# Nanobody design against a toprim domain-containing protein

The nanobody covers a patch made of one face of a helix, the end of a second helix, and the loops and short stretch of strand beside them. This surface belongs to a toprim domain-containing protein from Lentilactobacillus hilgardii. All structures and binding outcomes here are computed predictions, not measurements.

Target sequence: MLGEPINIYFFESPIDSLSYLSLNQSLKDSWLVSLEGGNIQKIGVFLENALRELKPKGKVLSSINICFDRDQAGEKFLDQTIRMYEGTKITFTDKRPKPIEGKTKTDWNDILKEEKNRKKNITL

Starting nanobody: EVQLAESGGGLVEPGGSLRLSCAASGRISNILIVGWGRQAPGKQRELVATIYSGGTIDYVDSVKGRFTISRDNAKNTVYLQMNSLKPEDTAVYYCNAEQSPFNPGGDESWGQGTQVTVSS

Here is the predicted structure of the unmutated complex.
């Protein structure tokens, strides 16, 4: 957790959250939360905890970011999350990793590995 | 848009009980945070009990064990059961709803208030 939960990022696994942090080392005032295999019911718990921390300080959330894997399961989790909050003023930002050419699924750890390989090839 | 109407206030002796009700114009199951605040004469309004859409409940320490917040989604109503009332609980009690976690001071609604007086 990086300071106050002004921004919250939800991942399927801890390794993806660490990969995202490695790719975005300037992050501040953010909670990076792993749902451990798509337990989307925990999203509500962490949103409530973030609000309980921010409200006494007179602060609000800036963003709620969904960083699930770009695959069939991740798309299902995103759809279920949106449906869970239908009719509310809670909105989500899609921060799922972009597809990698030649791969049928992508997680944020794949993006980190791709970035490290690209940098190695450039130096050569 | 949510409109809130409180009822159930009145005059009660120390140690007595009251049950406050808050009728909402919107579905309370879609509201992020509902709760009760109070304002005693010459004091700032304070939240005393809060219930989140996921079911988490918070109380301020001065009312823990004496007050119980609940909601009935079918009746679109929030309740505050107040037991073991003390003179320091005397205040105007307001129902509160917050619909958005993102907008400072926006989408927050308060009712008109209901007077609770605890006196011998």
């Amino acid at each position: 957790m990086l300071g106050e939960p002004i921004n919250i990022y939800f991942f399927e696994s801890p390794i993806d959250s660490l990969s995202y942090l490695s790719l975005n080392q300037s992050l501040k005032d953010s909670w990076l939360v792993s749902l451990e295999g798509g337990n989307i019911q925990k999203i509500g718990v962490f949103l409530e905890n973030a609000l309980r921390e921010l409200k006494p300080k007179g602060k609000v959330l800036s963003s709620i970011n969904i960083c699930f894997d770009r695959d069939q399961a991740g798309e299902k989790f995103l759809d279920q999350t949106i449906r869970m909050y239908e009719g509310t003023k809670i909105t989500f930002t899609d921060k799922r990793p972009k597809p990698i050419e030649g791969k049928t699924k992508t997680d944020w750890n794949d993006i980190l590995k791709e970035e490290k390989n690209r940098k190695k090839n450039i130096t050569l | 848009e949510v409109q809130l109407a409180e009822s159930g206030g009145g005059l009660v002796e120390p140690g007595g009980s009251l049950r406050l009700s808050c009728a909402a114009s919107g579905r309370i199951s879609n509201i992020l945070i509902v709760g009760w605040g109070r304002q005693a004469p010459g004091k700032q309004r304070e939240l005393v009990a809060t219930i989140y859409s996921g079911g988490t409940i918070d109380y301020v320490d001065s009312v823990k064990g004496r007050f119980t917040i609940s909601r009935d989604n079918a009746k679109n109503t929030v309740y505050l059961q107040m037991n073991s009332l003390k003179p320091e609980d005397t205040a105007v009690y307001y129902c509160n709803a917050e619909q958005s976690p993102f907008n400072p001071g926006g989408d927050e609604s308060w009712g008109q208030g209901t007077q609770v007086t605890v006196s011998s």

Residues are numbered sequentially along each chain, not by an antibody scheme. Each round changes the reference, meaning the best nanobody so far.

## Round 1: Y52R

Y52R puts arginine in place of a CDR2 tyrosine, whose contacts are unknown because the starting design cannot be placed reliably on the target. Predicted binding goes down. The variant cannot be placed either, so no contact explains the drop, and Y52 stays.

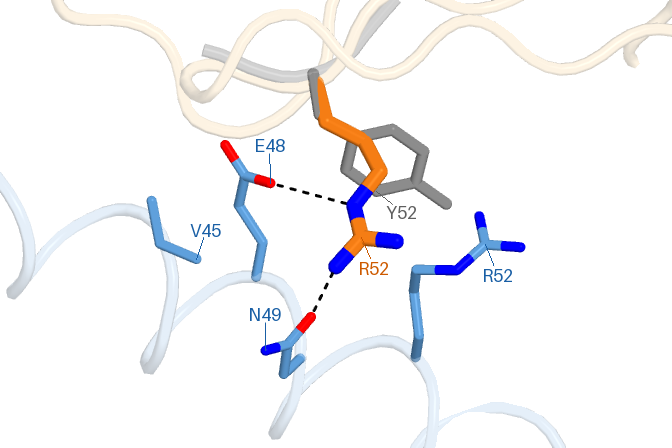
Y52R near target V45, E48, N49 and R52, with the old binder laid onto the new pose, the old side chain gray, the new one orange and target residues blue. Only one of the repeated predictions is pictured each time, with dashes for its possible hydrogen bonds; the description keeps to bonds found in a majority of the models.

## Round 2: Q99E

Q99E turns a CDR3 amide with no known partner into an acid. What this does to predicted binding is essentially nothing. The binder's position remains uncertain, and the change is not kept.

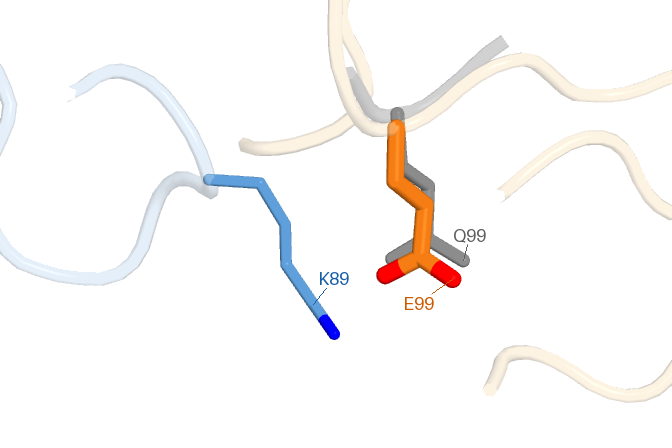
Q99E beside target K89.

## Round 3: P101L

P101L swaps a CDR3 proline, also without known contacts, for leucine. In this variant, modelled binding is weaker than in the reference. There is no dependable pose to interpret, though proline may help shape the loop. P101 stays.

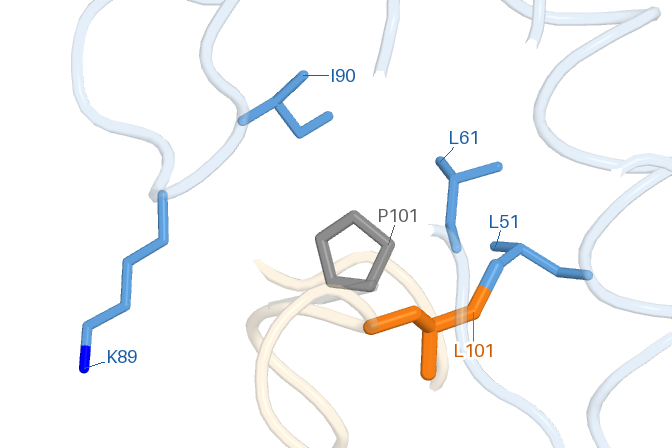
P101L with target L51, L61, K89 and I90.

## Round 4: N103R and D107R

N103R and D107R add positive charge at two CDR3 positions whose partners are still unknown. The pair reads as a predicted gain for binding and becomes the reference.

The binder now has a credible pose, with R103 against target V60 and R107 making no consistent contact. Neither change is tried alone, so the credit cannot be divided.

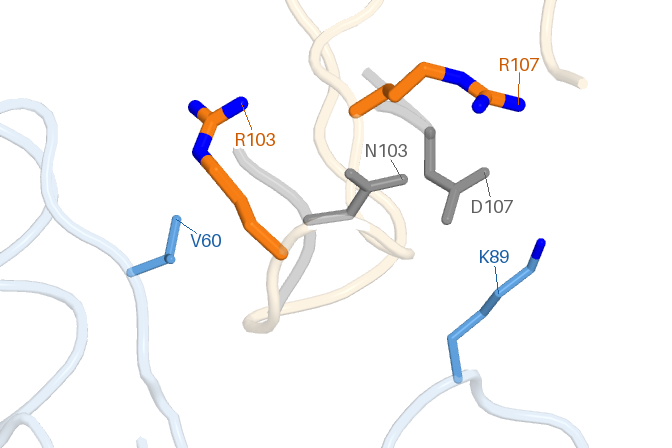
N103R and D107R with target V60 and K89.

## Round 5: Y52L

Y52L replaces the ring that lies against E48, L51 and R52 on the target helix. Predicted binding goes down sharply, and Y52 stays. The pose becomes unreliable, suggesting that leucine cannot supply the broad, flat surface that spans these side chains.

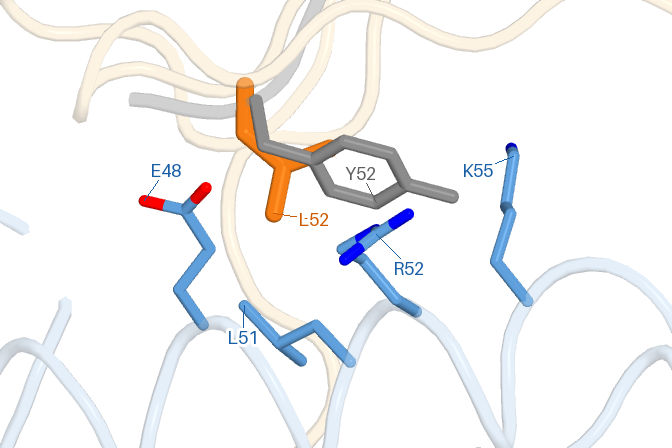
Y52L, laid onto the earlier design's pose, with target E48, L51, R52 and K55.

## Round 6: D58Q

D58Q neutralizes the CDR2 aspartate that forms a salt bridge with target R52. Its effect on computed binding is to reduce it greatly, and D58 stays. The variant has no settled placement, so this reference may depend on the charge pair to hold its position.

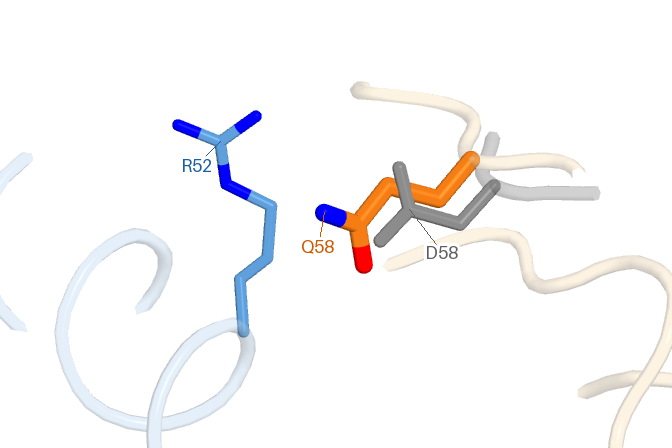
D58Q beside target R52.

## Round 7: G54I

G54I adds a branched side chain to a CDR2 glycine whose backbone hydrogen-bonds to target E48. In this variant, predicted binding is far weaker than in the reference, and the change is dropped. No trustworthy pose remains. Branching so near the backbone may disturb the turn that meets E48.

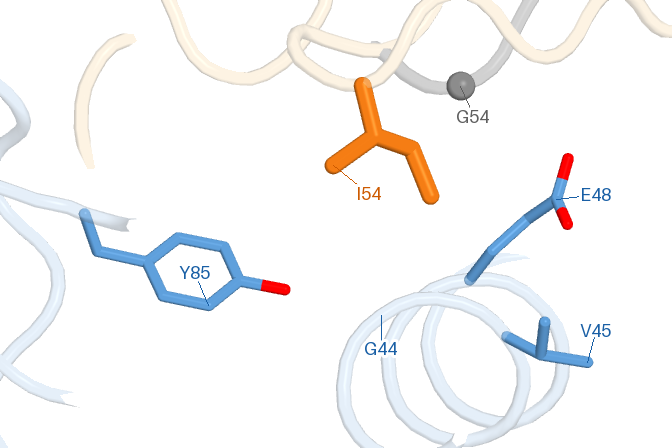
G54I with target G44, V45, E48 and Y85.

## Round 8: L32W and G55E

L32W enlarges a CDR1 leucine resting on target I90, and G55E adds an acid where CDR2 grazes target E48. Together they count as a predicted loss, and neither is kept.

W32 reaches target L51, Y85, T88 and I90, while E55 still only grazes E48. The binder's CDR3 gains contact with target L51 but loses packing on K89 and L61. Crowding by tryptophan or repulsion between the acids could be responsible.

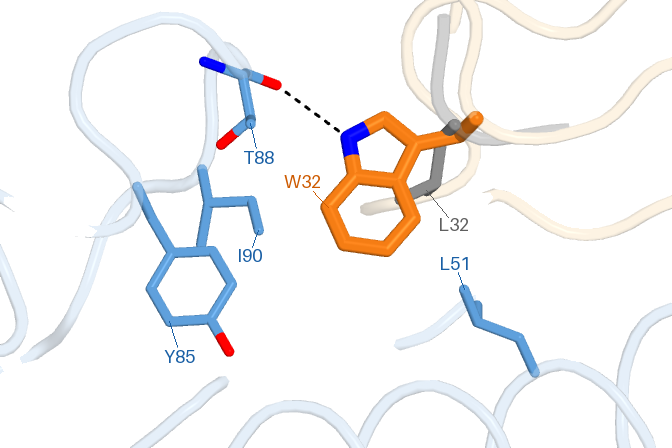
L32W with target L51, Y85, T88 and I90.

## Round 9: N30H

N30H replaces a CDR1 asparagine that just brushes target G87. Modelled binding goes down, so N30 stays. H30 sits against target G87 and T88, but binder L47 and N96 both lose hold of target K55. The closer fit at the loop may come at the helix's expense.

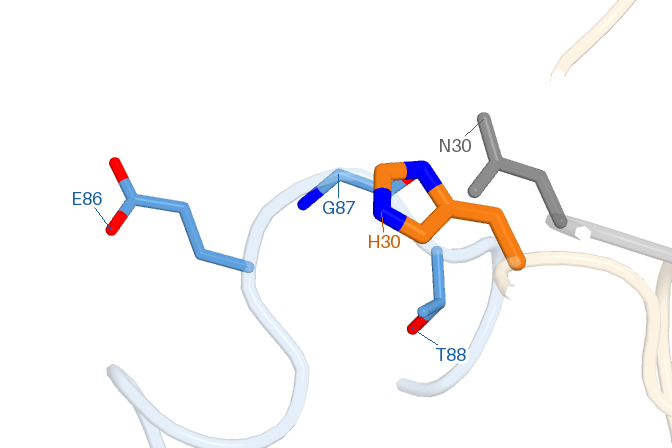
N30H with target E86, G87 and T88.

## Round 10: S53R

S53R lengthens a CDR2 serine that has no regular target partner. What it does to predicted binding is improve it, and the variant becomes the reference.

R53 lies on target T88, and binder N30 settles against G87. Arginine's reach to this loop plausibly outweighs the contacts lost between binder L47 and N96 and target K55, and between binder Q99 and target K89.

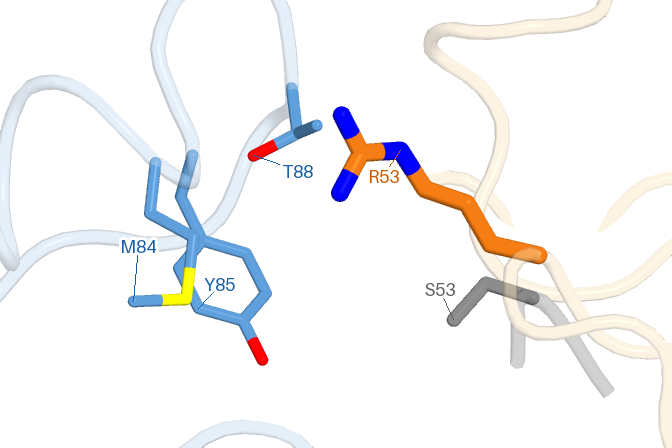
S53R with target M84, Y85 and T88.

## Round 11: G54R

G54R replaces the glycine whose backbone bonds to target E48. In this variant, computed binding is stronger than in the reference, and the change is carried forward.

R54 keeps the backbone bond, lies along target G44 and E48, and hydrogen-bonds to Q41. Binder I33 and L47 now meet target L51 and K55 respectively, and the backbone of binder R53 also bonds to E48. Unlike isoleucine, arginine is unbranched near the backbone, which may let it follow the helix without straining the turn.

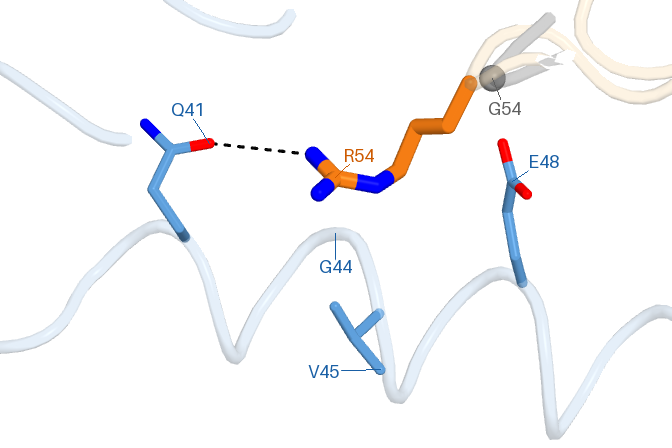
G54R with target Q41, G44, V45 and E48.

## Round 12: E108D

E108D shortens a CDR3 acid that forms a salt bridge with target K55. It comes out as a predicted gain and joins the reference. D108 has no lasting target contact, and binder P101 loses its packing on target L51, so the contacts do not explain the improvement.

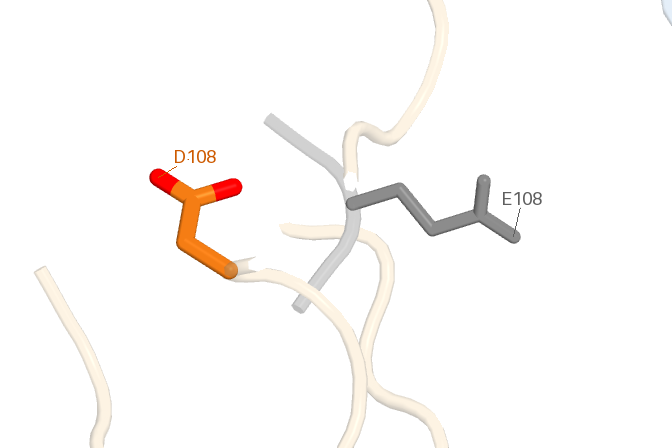
E108D, with the old binder laid onto the new pose and no target residue close enough to draw.

## Round 13: Y52K

Y52K puts lysine in place of the ring covering target E48, L51 and R52. Predicted binding falls steeply, and Y52 stays. The binder can no longer be placed with confidence. Arginine, leucine and lysine all do worse here, which points to a need for tyrosine's shape rather than a charge to pair with E48.

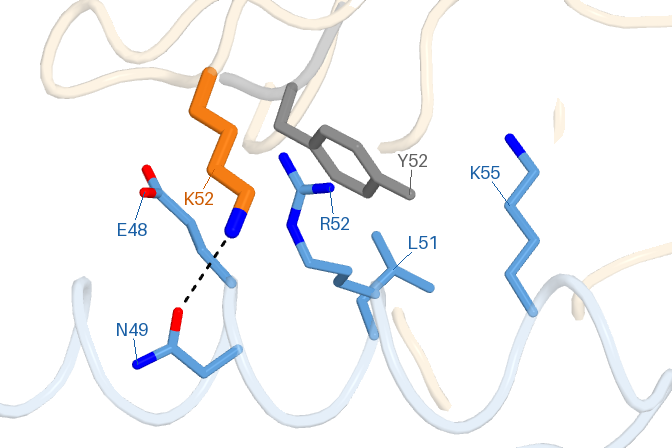
Y52K with target E48, N49, L51, R52 and K55.

## Round 14: R54M and P101V

R54M removes the charge lying along target G44 and E48, while P101V replaces a proline that contacts target L61, K89 and I90. Their joint effect is to reduce modelled binding, and both are dropped.

M54 retains the packing and the backbone bond to E48. V101 keeps a backbone bond with target L61 but trades the proline's packing for L51. Binder N96 loses target K55, and binder F102 loses T91. A less well seated CDR3 is a plausible cause, though the lost charge may also matter.

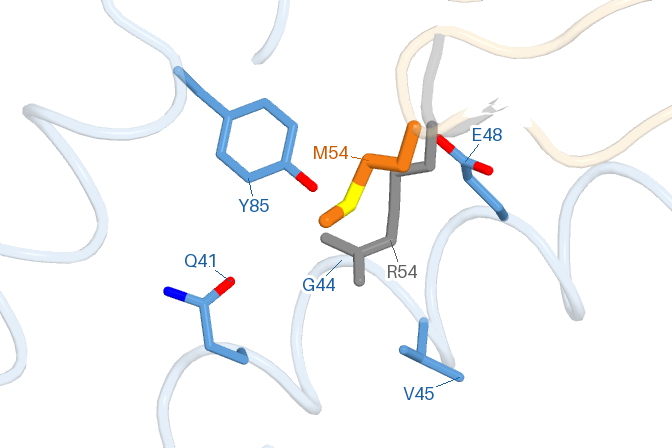
R54M with target Q41, G44, V45, E48 and Y85.

## Round 15: D58Q

D58Q again removes the salt bridge to target R52, now in a reference carrying R53, R54 and D108. Predicted binding is about as strong as in the reference, which keeps D58.

Q58 hydrogen-bonds to the backbone of target R52 and rests on R52 and P56. Binder T56 gains packing on target E48, while binder N30 loses its bond to G87. The contrast with round 6 suggests that the intervening changes make the pose less dependent on this bridge.

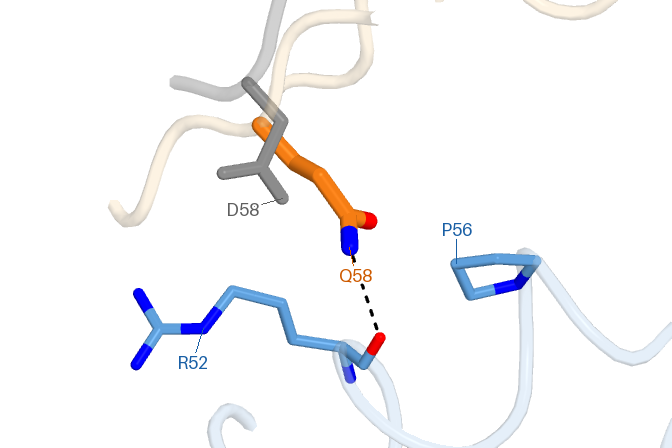
D58Q with target R52 and P56.

## Round 16: R53S and R54L

R53S removes the arginine that touches target T88 and bonds to the M84 backbone, and R54L replaces its neighbor on target G44 and E48. The pair amounts to a large predicted loss, and both arginines stay.

L54 keeps the helix contacts and adds target V45, but S53 only skims E48. Binder N30 loses its bond to target G87, and binder L32 and P104 lose packing on Y85 and V60. The shorter reach at position 53 probably contributes, given round 10, but leucine's share is unknown.

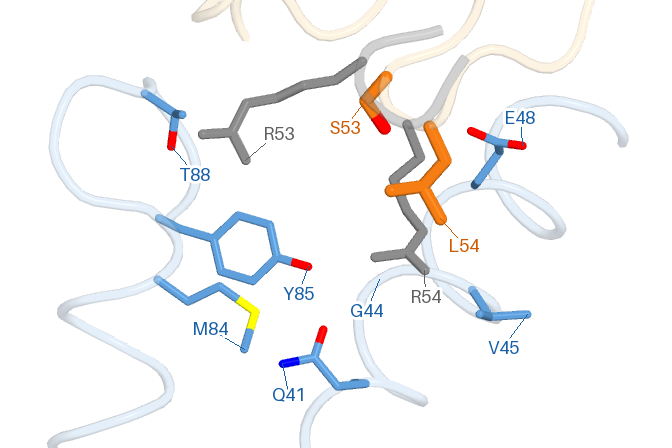
R53S and R54L with target G44, V45, E48, M84 and T88.

## Round 17: I33M and P104S

I33M alters a CDR1 residue against target L51 and K55, and P104S replaces a CDR3 proline on target V60. Computed binding stays put, and neither is kept.

M33 holds the same partners, while S104 hardly reaches V60. Binder N30 loses its bond to target G87, and binder E98 its salt bridge to K55. Either these losses matter little or the two changes offset each other.

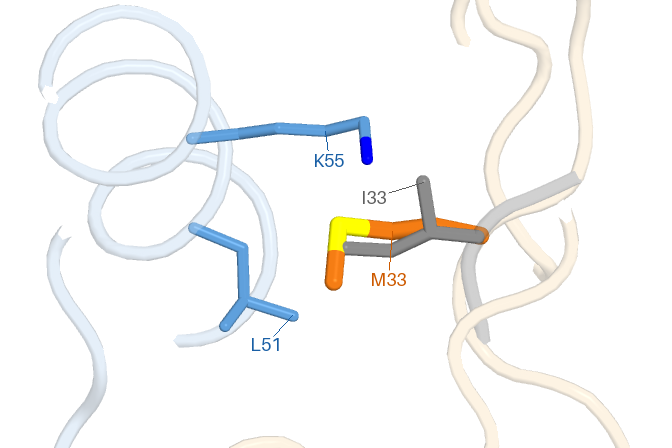
I33M with target L51 and K55.

## Round 18: L32Y

L32Y puts an aromatic ring where leucine nestles among target L51, Y85 and I90. What this does to predicted binding is reduce it severely, so L32 stays.

Y32 adds target T88, and binder R54 and P101 pick up V45 and L51. However, binder R53 loses its bond to target M84, and CDR3 loses packing on V60 and L61. As with tryptophan, a large ring may push the neighboring loops out of place.

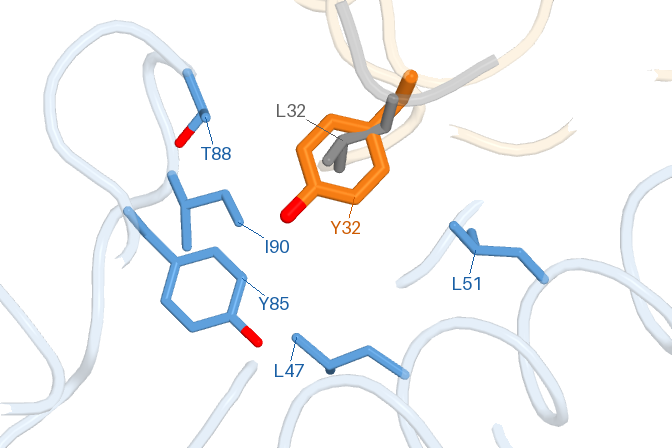
L32Y with target L47, L51, Y85, T88 and I90.

## The final design and what the target wants

The best design is the reference from round 12, carrying S53R, G54R, N103R, D107R and E108D. It is predicted to bind far better than the start, with moderate confidence in the modelled interface.

Final nanobody: EVQLAESGGGLVEPGGSLRLSCAASGRISNILIVGWGRQAPGKQRELVATIYRRGTIDYVDSVKGRFTISRDNAKNTVYLQMNSLKPEDTAVYYCNAEQSPFRPGGRDSWGQGTQVTVSS

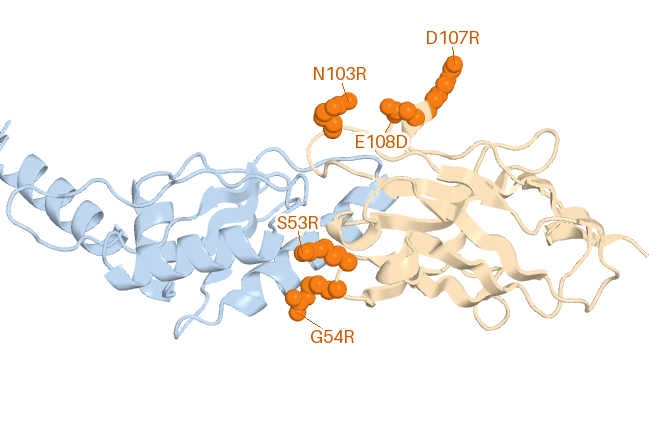
The whole final complex, with the target pale blue, the binder pale orange and side chains that differ from the start as orange spheres.

Along the target helix, the predictions favor tyrosine at binder position 52, over target E48, L51 and R52. They favor long arginine side chains at 53 and 54, the first reaching target M84 and T88 and the second following G44 and E48. An acid at binder 58 pairs with target R52, although glutamine does about as well in the final background. Binder I33, L47, N96 and E98 surround target K55 with a mix of packing and polar contacts.

Toward the target's loops, the predictions favor well-fitted hydrophobic residues. Binder L32 sits among target L51, Y85 and I90, and binder P101 pairs backbone to backbone with target L61. Binder F102, never varied, covers target L61, S62, I64, I90 and T91. The R103 and R107 pair and D108 are also favored, although none has a steady contact in the final model.

The predictions argue against leucine or a basic residue at binder position 52, large aromatics at 32, histidine at 30, isoleucine at 54 and replacing P101. Extra contact at one position is no guarantee of better predicted binding, especially when it loosens the fit elsewhere.